# Substitutions in a nanobody against a cyanobacterial TIGR03792 protein

A methionine on a β-strand marks this site on a TIGR03792 family protein from Cyanobacteriota. The starting nanobody's CDR1 and CDR2 loops meet over it, while CDR3 reaches the neighboring helices. Every structure and outcome here is a computed prediction, not a laboratory measurement.

Target sequence: MVIEWLTFEMAPEHRERFIQADTEIWTAALSQYSGFVSKEIWIDPARENQVTAVIRWSTREAWKSIPGDALEPVAQRFNQALEFDYEMVESREFQVRRFPTTT

Starting nanobody: QVQLVESGGGLVQAGGSLRLSCAASGFIANVLVEGWYRQAPGKQRELVAAITVNGDTNYGDSVKGRFTISRGNAKNTVYLQMNSLSVEDTAVYYCARGIWNSDDLYNDGNWNYWGQGTQVTVSS

Predicted starting complex, target first:
């Protein structure tokens, strides 16, 4: 299992709209791929202008095989829905070494 | 419709320096890597310098130690500081940005936005 860790910055007043649109558009689109396991949104309470997306992929290959051309229309829908600017400021990859208990 | 615009090119004597700038005309989402490619007459386009969203840098072997890529404090701007220029550095320099899922970040086929290019000419 591989973790995609993305941090975005935006004006603090846009953060809740960003999270709502991310769920409706990005998570909905990514959940259709067989490699998608789950996605969480994390908030750092000390940084009101940041949103962190944490995406769990079954394998790195399943994640990296998604073509950019398939994602471009999703990005356009998302950006049109927001009508404000944001910036990706961090992109990290982690390998899960030990899984949490699900019950 | 977002365009990348290069500036700072021109004529310079060997041993001199230039600073190239690249600005985006608008918002580009999910930029993973930004950088510079160059193409000399009759040659293939080659990587000069790249910087990732995390700040990691990569340089072409022929420019390593002489060129420095950086981001401006203002968003949407990337710089290339070129020092100790030689005639072999004469080329059209293109700024570019890559978005999405590139296992080979520095393959130019994986870069999604390109500028029109700026000429750099180094005279002996």
């Amino acid at each position: 299992m591989v973790i995609e860790w993305l941090t975005f910055e935006m004006a603090p007043e846009h953060r809740e709209r960003f999270i709502q649109a991310d769920t409706e558009i990005w998570t909905a689109a990514l959940s259709q791929y067989s490699g998608f396991v789950s996605k969480e949104i994390w908030i750092d309470p000390a940084r009101e202008n940041q949103v962190t997306a944490v995406i769990r992929w079954s394998t790195r290959e399943a994640w990296k095989s998604i073509p950019g051309d398939a994602l471009e229309p999703v990005a356009q829908r998302f950006n049109q829905a927001l009508e404000f600017d944001y910036e990706m400021v961090e992109s990290r990859e982690f390998q899960v070494r030990r899984f949490p208990t699900t019950t | 419709q977002v365009q990348l615009v290069e500036s700072g090119g021109g004529l310079v004597q060997a041993g001199g320096s230039l600073r190239l700038s690249c600005a985006a005309s608008g918002f580009i989402a999910n930029v993973l890597v930004e950088g510079w490619y160059r193409q000399a007459p009759g040659k293939q386009r080659e990587l000069v310098a790249a910087i990732t969203v995390n700040g990691d840098t990569n340089y072409g072997d022929s420019v390593k130690g002489r060129f420095t890529i950086s981001r401006g404090n203002a968003k949407n701007t990337v710089y290339l500081q070129m020092n100790s220029l030689s005639v072999e550095d004469t080329a059209v320099y293109y700024c570019a940005r890559g978005i999405w899922n590139s296992d080979d970040l520095y393959n130019d086929g994986n870069w999604n936005y390109w500028g029109q290019g700026t000429q750099v000419t180094v005279s002996s």

Numbering is sequential along each chain rather than by antibody convention, and residues belong to the nanobody unless marked as the target's. Each design is built from and compared with the template, the best design so far.

## V53->N + D103->E

V53 in CDR2 lies along target M88 through S91, and D103 in CDR3 forms a salt bridge with target R60. Applied to this binder, the pair is predicted to be highly detrimental to binding. No reliable pose emerges, and the two effects cannot be separated.

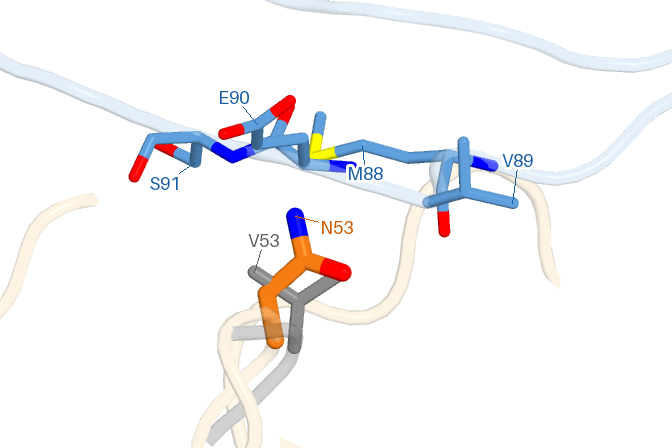
V53->N laid onto the template's pose, with the old side chain gray, the new one orange and target M88 through S91 blue. Here and below, any dashes link polar atoms that lie close in one sampled model; the discussion ignores those that don't recur across predictions.

## N54->R

N54 in CDR2 hydrogen-bonds to the backbone of target S91. If arginine is introduced, the predicted verdict is severe impairment. Placement becomes uncertain; arginine may be too long to reproduce that bond.

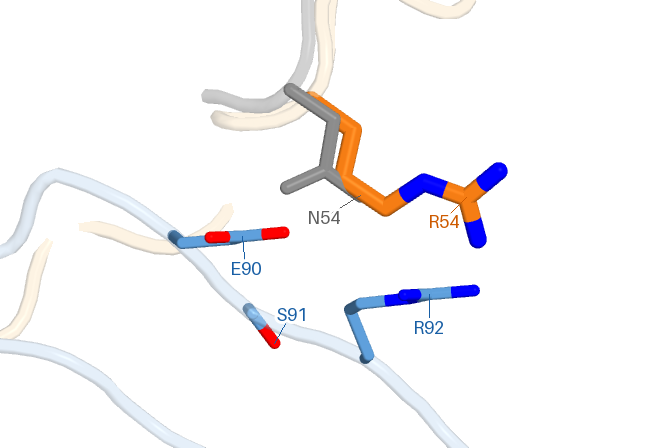
N54->R beside target E90, S91 and R92.

## V53->Q

V53, resting on the target's strand, now changes alone. Glutamine seems strongly unfavorable to modelled binding. There is no dependable pose to inspect, but this surface plausibly prefers a compact, nonpolar side chain to an amide.

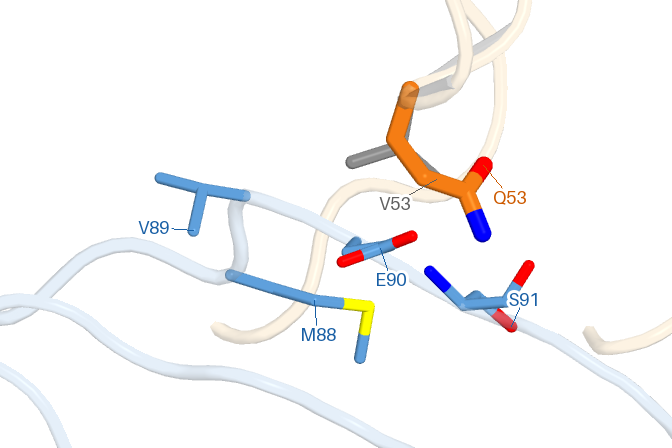
V53->Q laid onto the template's pose, beside target M88 through S91.

## A29->L

A29 in CDR1 sits against target Y86. Leucine is predicted to be detrimental to binding. It only grazes target N79 and Y86, and the nanobody shifts, perhaps to accommodate its bulk. Y113 gains target E72, but F27 loses target Y86 and W100 loses target W26.

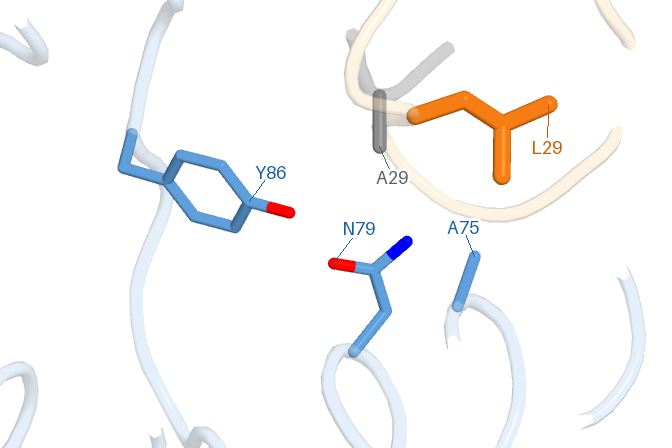
A29->L near target A75, N79 and Y86.

## N30->S + N54->D

N30 in CDR1 touches target M88, while N54 bonds to the target's backbone. With both replaced, the computed verdict is severe impairment. The pose is unresolved. Aspartate lacks asparagine's hydrogen-bond donor, although serine could also contribute.

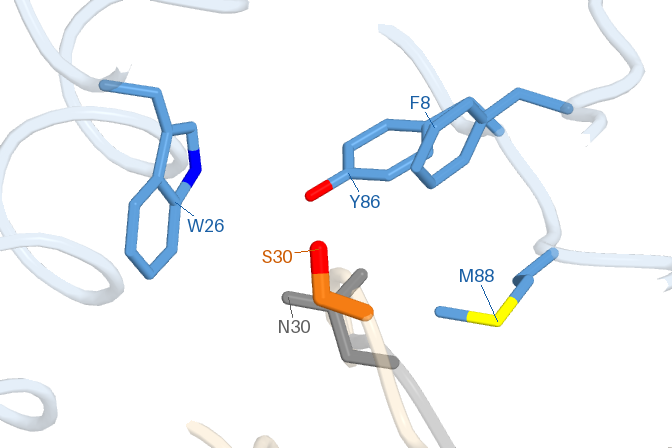
N30->S near target F8, W26, Y86 and M88.

## A29->S + W100->Y

A29 touches target Y86, and W100 in CDR3 covers target W26, G68 and L71. The pair seems roughly inconsequential for predicted binding, so the template stays. S29 hydrogen-bonds to target N79 and Y86, while Y100 trades target W26 for E72. Gains and losses may cancel.

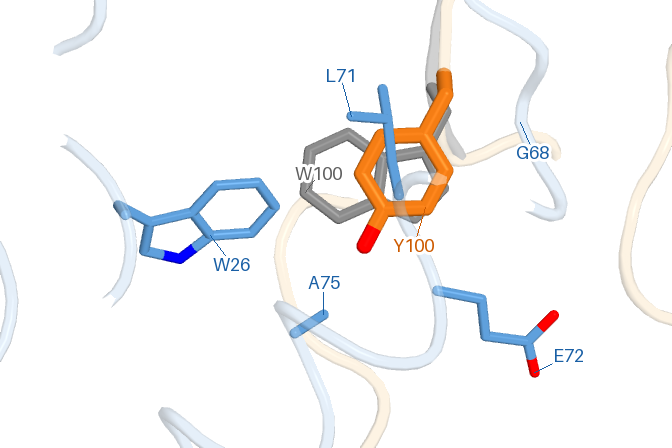
W100->Y among target W26, G68, L71 and E72.

## L32->S + N101->M

L32 in CDR1 contacts target M88, and N101 in CDR3 lies against target W63 and K64. Together, the substitutions are predicted to harm binding. Without a trustworthy pose, either lost hydrophobic surface at 32 or lost polarity at 101 could be responsible.

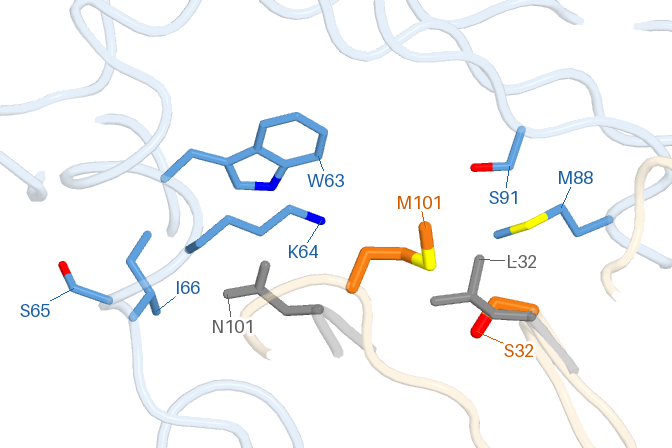
L32->S + N101->M with target W63, K64, M88 and S91.

## N101->V

N101, beside target W63 and K64, now changes alone. If valine is introduced, the expected verdict is impairment. Placement is again uncertain, but the position may prefer a small polar group.

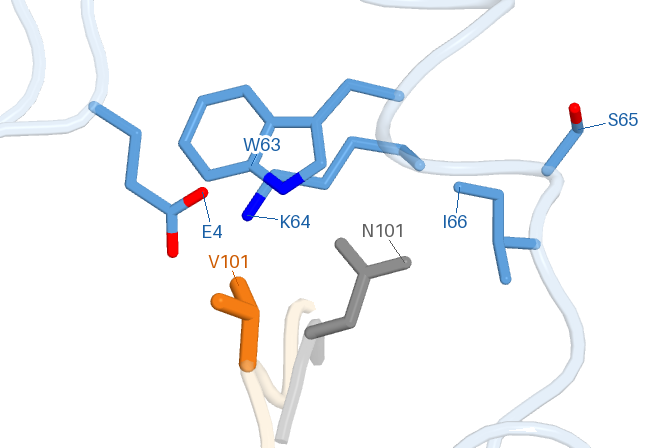
N101->V near target E4, W63 and K64.

## A29->G

This substitution removes the methyl group touching target Y86. Glycine seems favorable to predicted binding, and the design becomes the template. G29 makes a backbone-to-backbone hydrogen bond with target M88, perhaps helped by glycine's flexibility. W100 gives up target W26 but gains target W63 and a bond to the backbone of target I66, while N30 loosens from target M88.

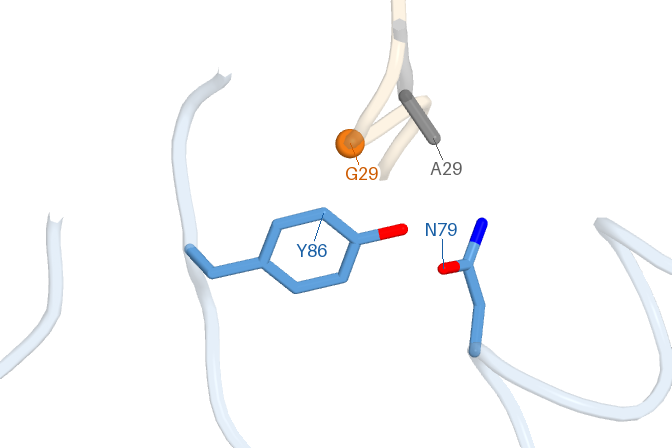
A29->G beside target N79 and Y86.

## G29->E + N54->Q

G29 and N54 bond to the target's backbone at M88 and S91, respectively. Applied together, the substitutions are predicted to be highly detrimental. No reliable pose explains this, though either longer side chain might disturb a close approach to the strand.

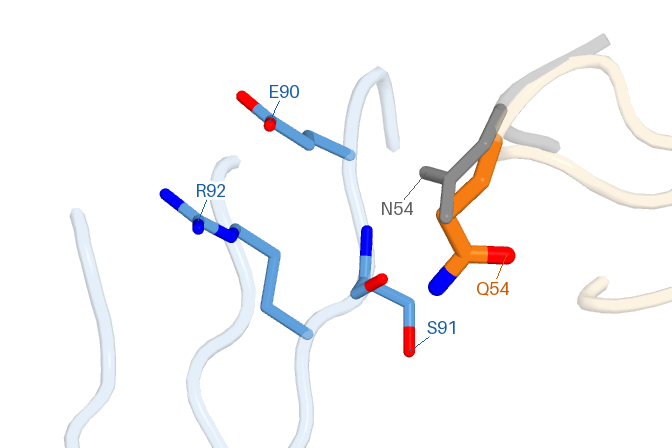
N54->Q laid onto the template's pose, beside target E90, S91 and R92.

## F27->Y + D103->E

F27 in CDR1 rests against target N79, D85 and Y86; D103 now pairs with target R60 and K64. If both change, the predicted verdict is impairment. Y27 bonds to the backbone of target Y86 and E87 but leaves target N79, and E103 keeps only the bridge to target R60. The new bonds apparently fail to offset the losses.

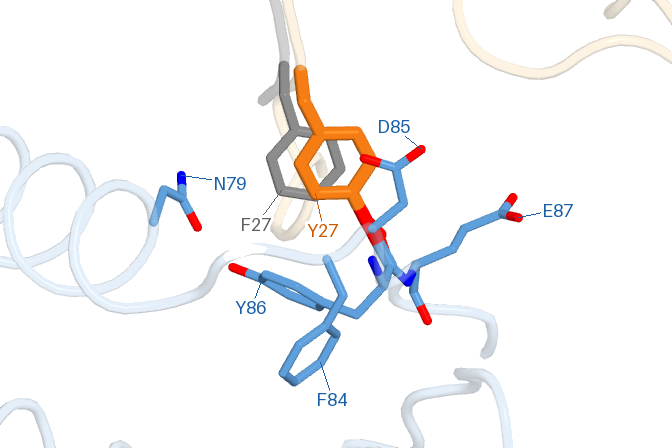
F27->Y near target N79, D85, Y86 and E87.

## G29->S + Y113->M

G29 bonds to target M88, and Y113 in CDR3 leans on target E72. The pair seems strongly unfavorable to modelled binding. S29 keeps the backbone bond, but M113 finds no lasting partner. F27 loses target N79, and W100 exchanges target W63 and I66 for E72. Either substitution could drive these wider changes.

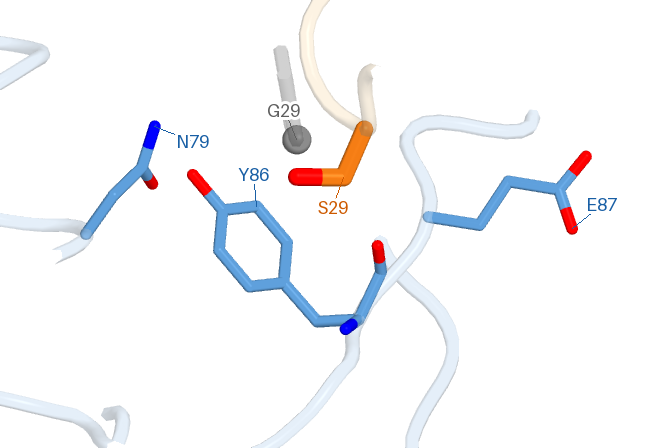
G29->S beside target N79, Y86 and E87.

## N30->Y + W100->K

N30 only brushes target W26, A75, Y86 and M88, whereas W100 contacts target W57, W63, I66, G68 and L71. The pair is predicted to benefit binding, and both substitutions enter the template. Y30 settles against target L6, F8, W26 and M88. K100 bonds to the backbone of target K64, and I99 gains target L71. An aromatic ring filling a hydrophobic patch is an appealing explanation, but neither substitution is tested alone.

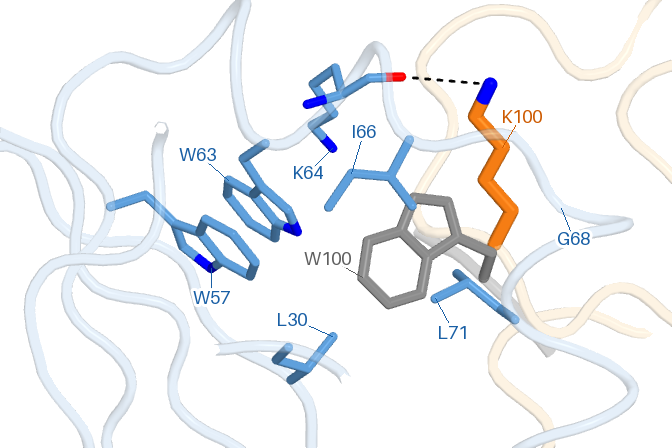
W100->K among target W63, K64, I66, G68 and L71.

## I99->H

I99 in CDR3 lies against target L71 and E72. With histidine, the computed verdict is severe impairment. H99 trades target L71 for A75, N101 loses target W63 and a bond to target K64, and D103's bridge to that lysine breaks. Isoleucine's hydrophobic fit may position the whole loop.

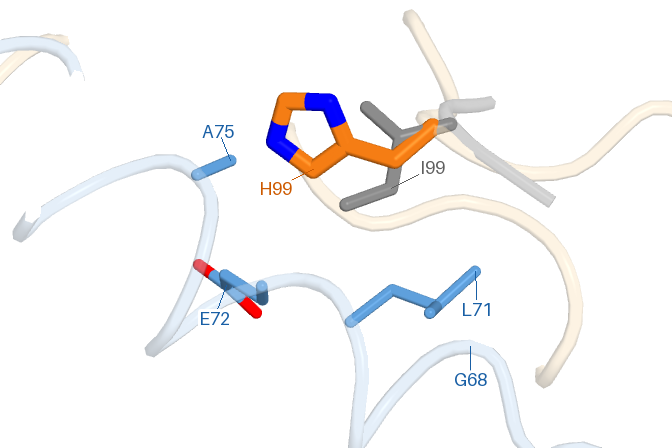
I99->H near target L71, E72 and A75.

## N101->S

N101 touches target W63 and hydrogen-bonds to target K64. Serine seems about neutral for predicted binding and is not carried forward. It retains a bond to target K64, which may suffice even though D103's bridge to that residue disappears.

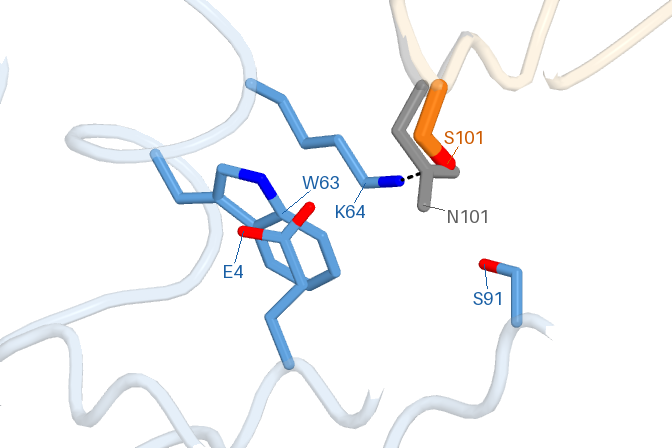
N101->S among target E4, W63, K64 and S91.

## D103->Q

D103 forms salt bridges with target R60 and K64. Glutamine is predicted to be highly detrimental to binding. It still hydrogen-bonds to target R60, but a neutral amide cannot form salt bridges, suggesting that charge matters here.

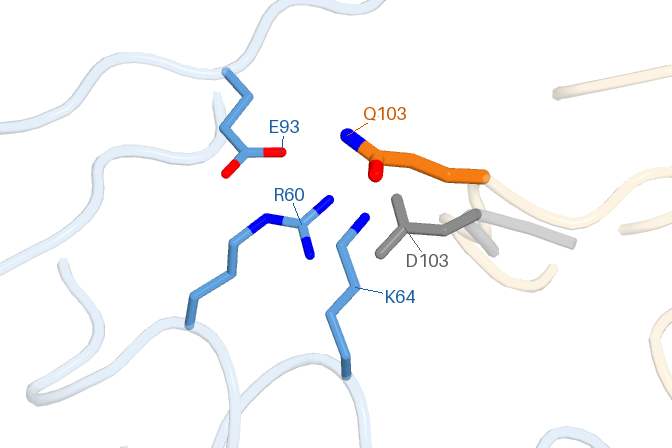
D103->Q beside target R60, K64 and E93.

## L32->F

L32 touches target M88. If phenylalanine is introduced, the predicted verdict is improvement, and this design becomes the template. The ring spans target L6, M88 and S91, probably covering the strand surface more fully. K100 also gains target L71, and N101 bonds to target E4.

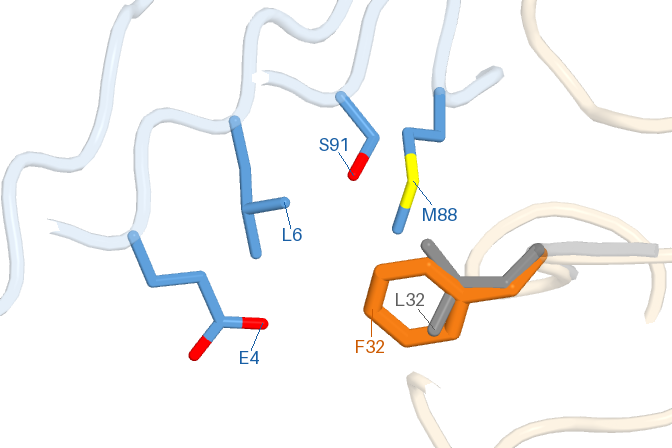
L32->F near target E4, L6, M88 and S91.

## N101->W

N101 now hydrogen-bonds to target E4, K64 and S91. Tryptophan seems unfavorable to modelled binding. It merely rests on target S91, and its bulk may displace CDR1: I28 gains a bond to target N79, but G29 and Y30 lose their backbone bonds.

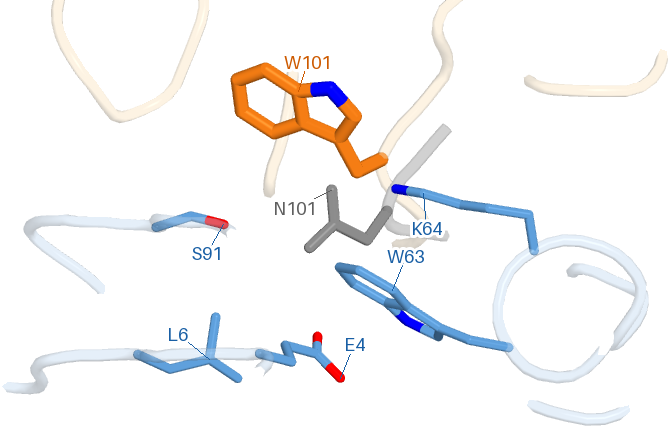
N101->W among target E4, W63, K64 and S91.

## G29->A + Y30->N

G29 bonds to target M88, and Y30 nestles against target F8, W26, Y86 and M88. Restoring both starting residues is predicted to be highly detrimental. A29 touches target Y86, N30 reaches only target W26 and M88, and both backbone bonds vanish. The result supports G29 and Y30 as a pair without separating their contributions.

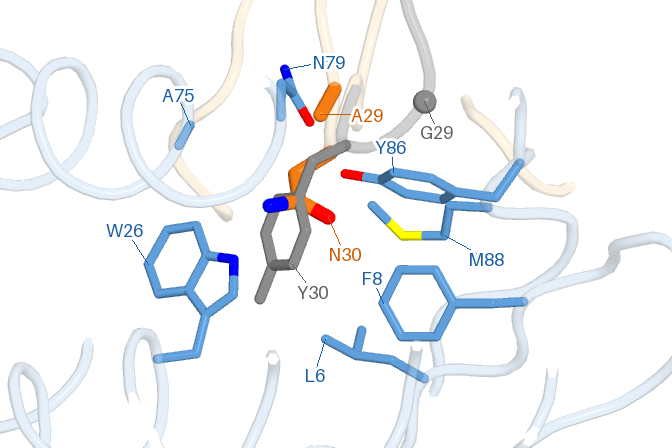
G29->A + Y30->N with target F8, W26, Y86 and M88.

## The resulting design

The best design carries A29->G + N30->Y + L32->F + W100->K. It is predicted to bind far better than the starting nanobody, with a confidently modelled interface.

Final sequence: QVQLVESGGGLVQAGGSLRLSCAASGFIGYVFVEGWYRQAPGKQRELVAAITVNGDTNYGDSVKGRFTISRGNAKNTVYLQMNSLSVEDTAVYYCARGIKNSDDLYNDGNWNYWGQGTQVTVSS

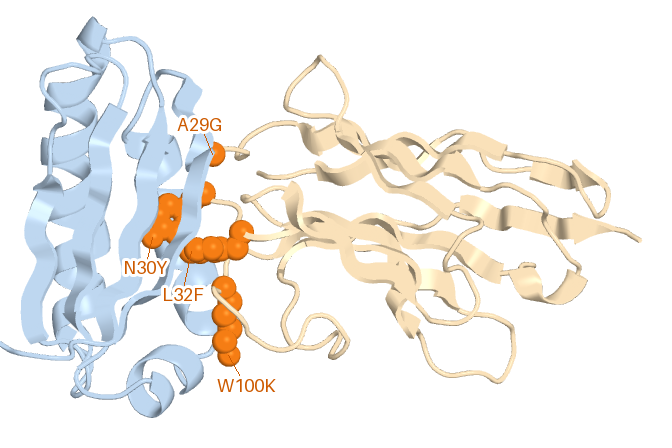
The final complex, with the target pale blue, the nanobody pale orange and side chains that differ from the start as orange spheres.

## What this target wants from a binder

Around target M88, the predictions favor a close-fitting CDR1, with glycine at 29 bonding backbone to backbone and aromatic rings at 30 and 32 covering hydrophobic surface. F27 flanks them against target N79 and Y86. Further along the strand, they favor compact, nonpolar V53 and the short amide of N54; every design altering either fares far worse.

Along the target's helices, the predictions favor hydrophobic I99 against target L71, a small polar residue such as asparagine or serine at 101, and aspartate at 103 facing target R60 and K64. K100 and Y113 belong to this interface too, though their individual value is untested.

The predictions argue against leucine at 29, amides at 53, longer or charged residues at 54, histidine at 99, hydrophobic residues at 101 and loss of the negative charge at 103.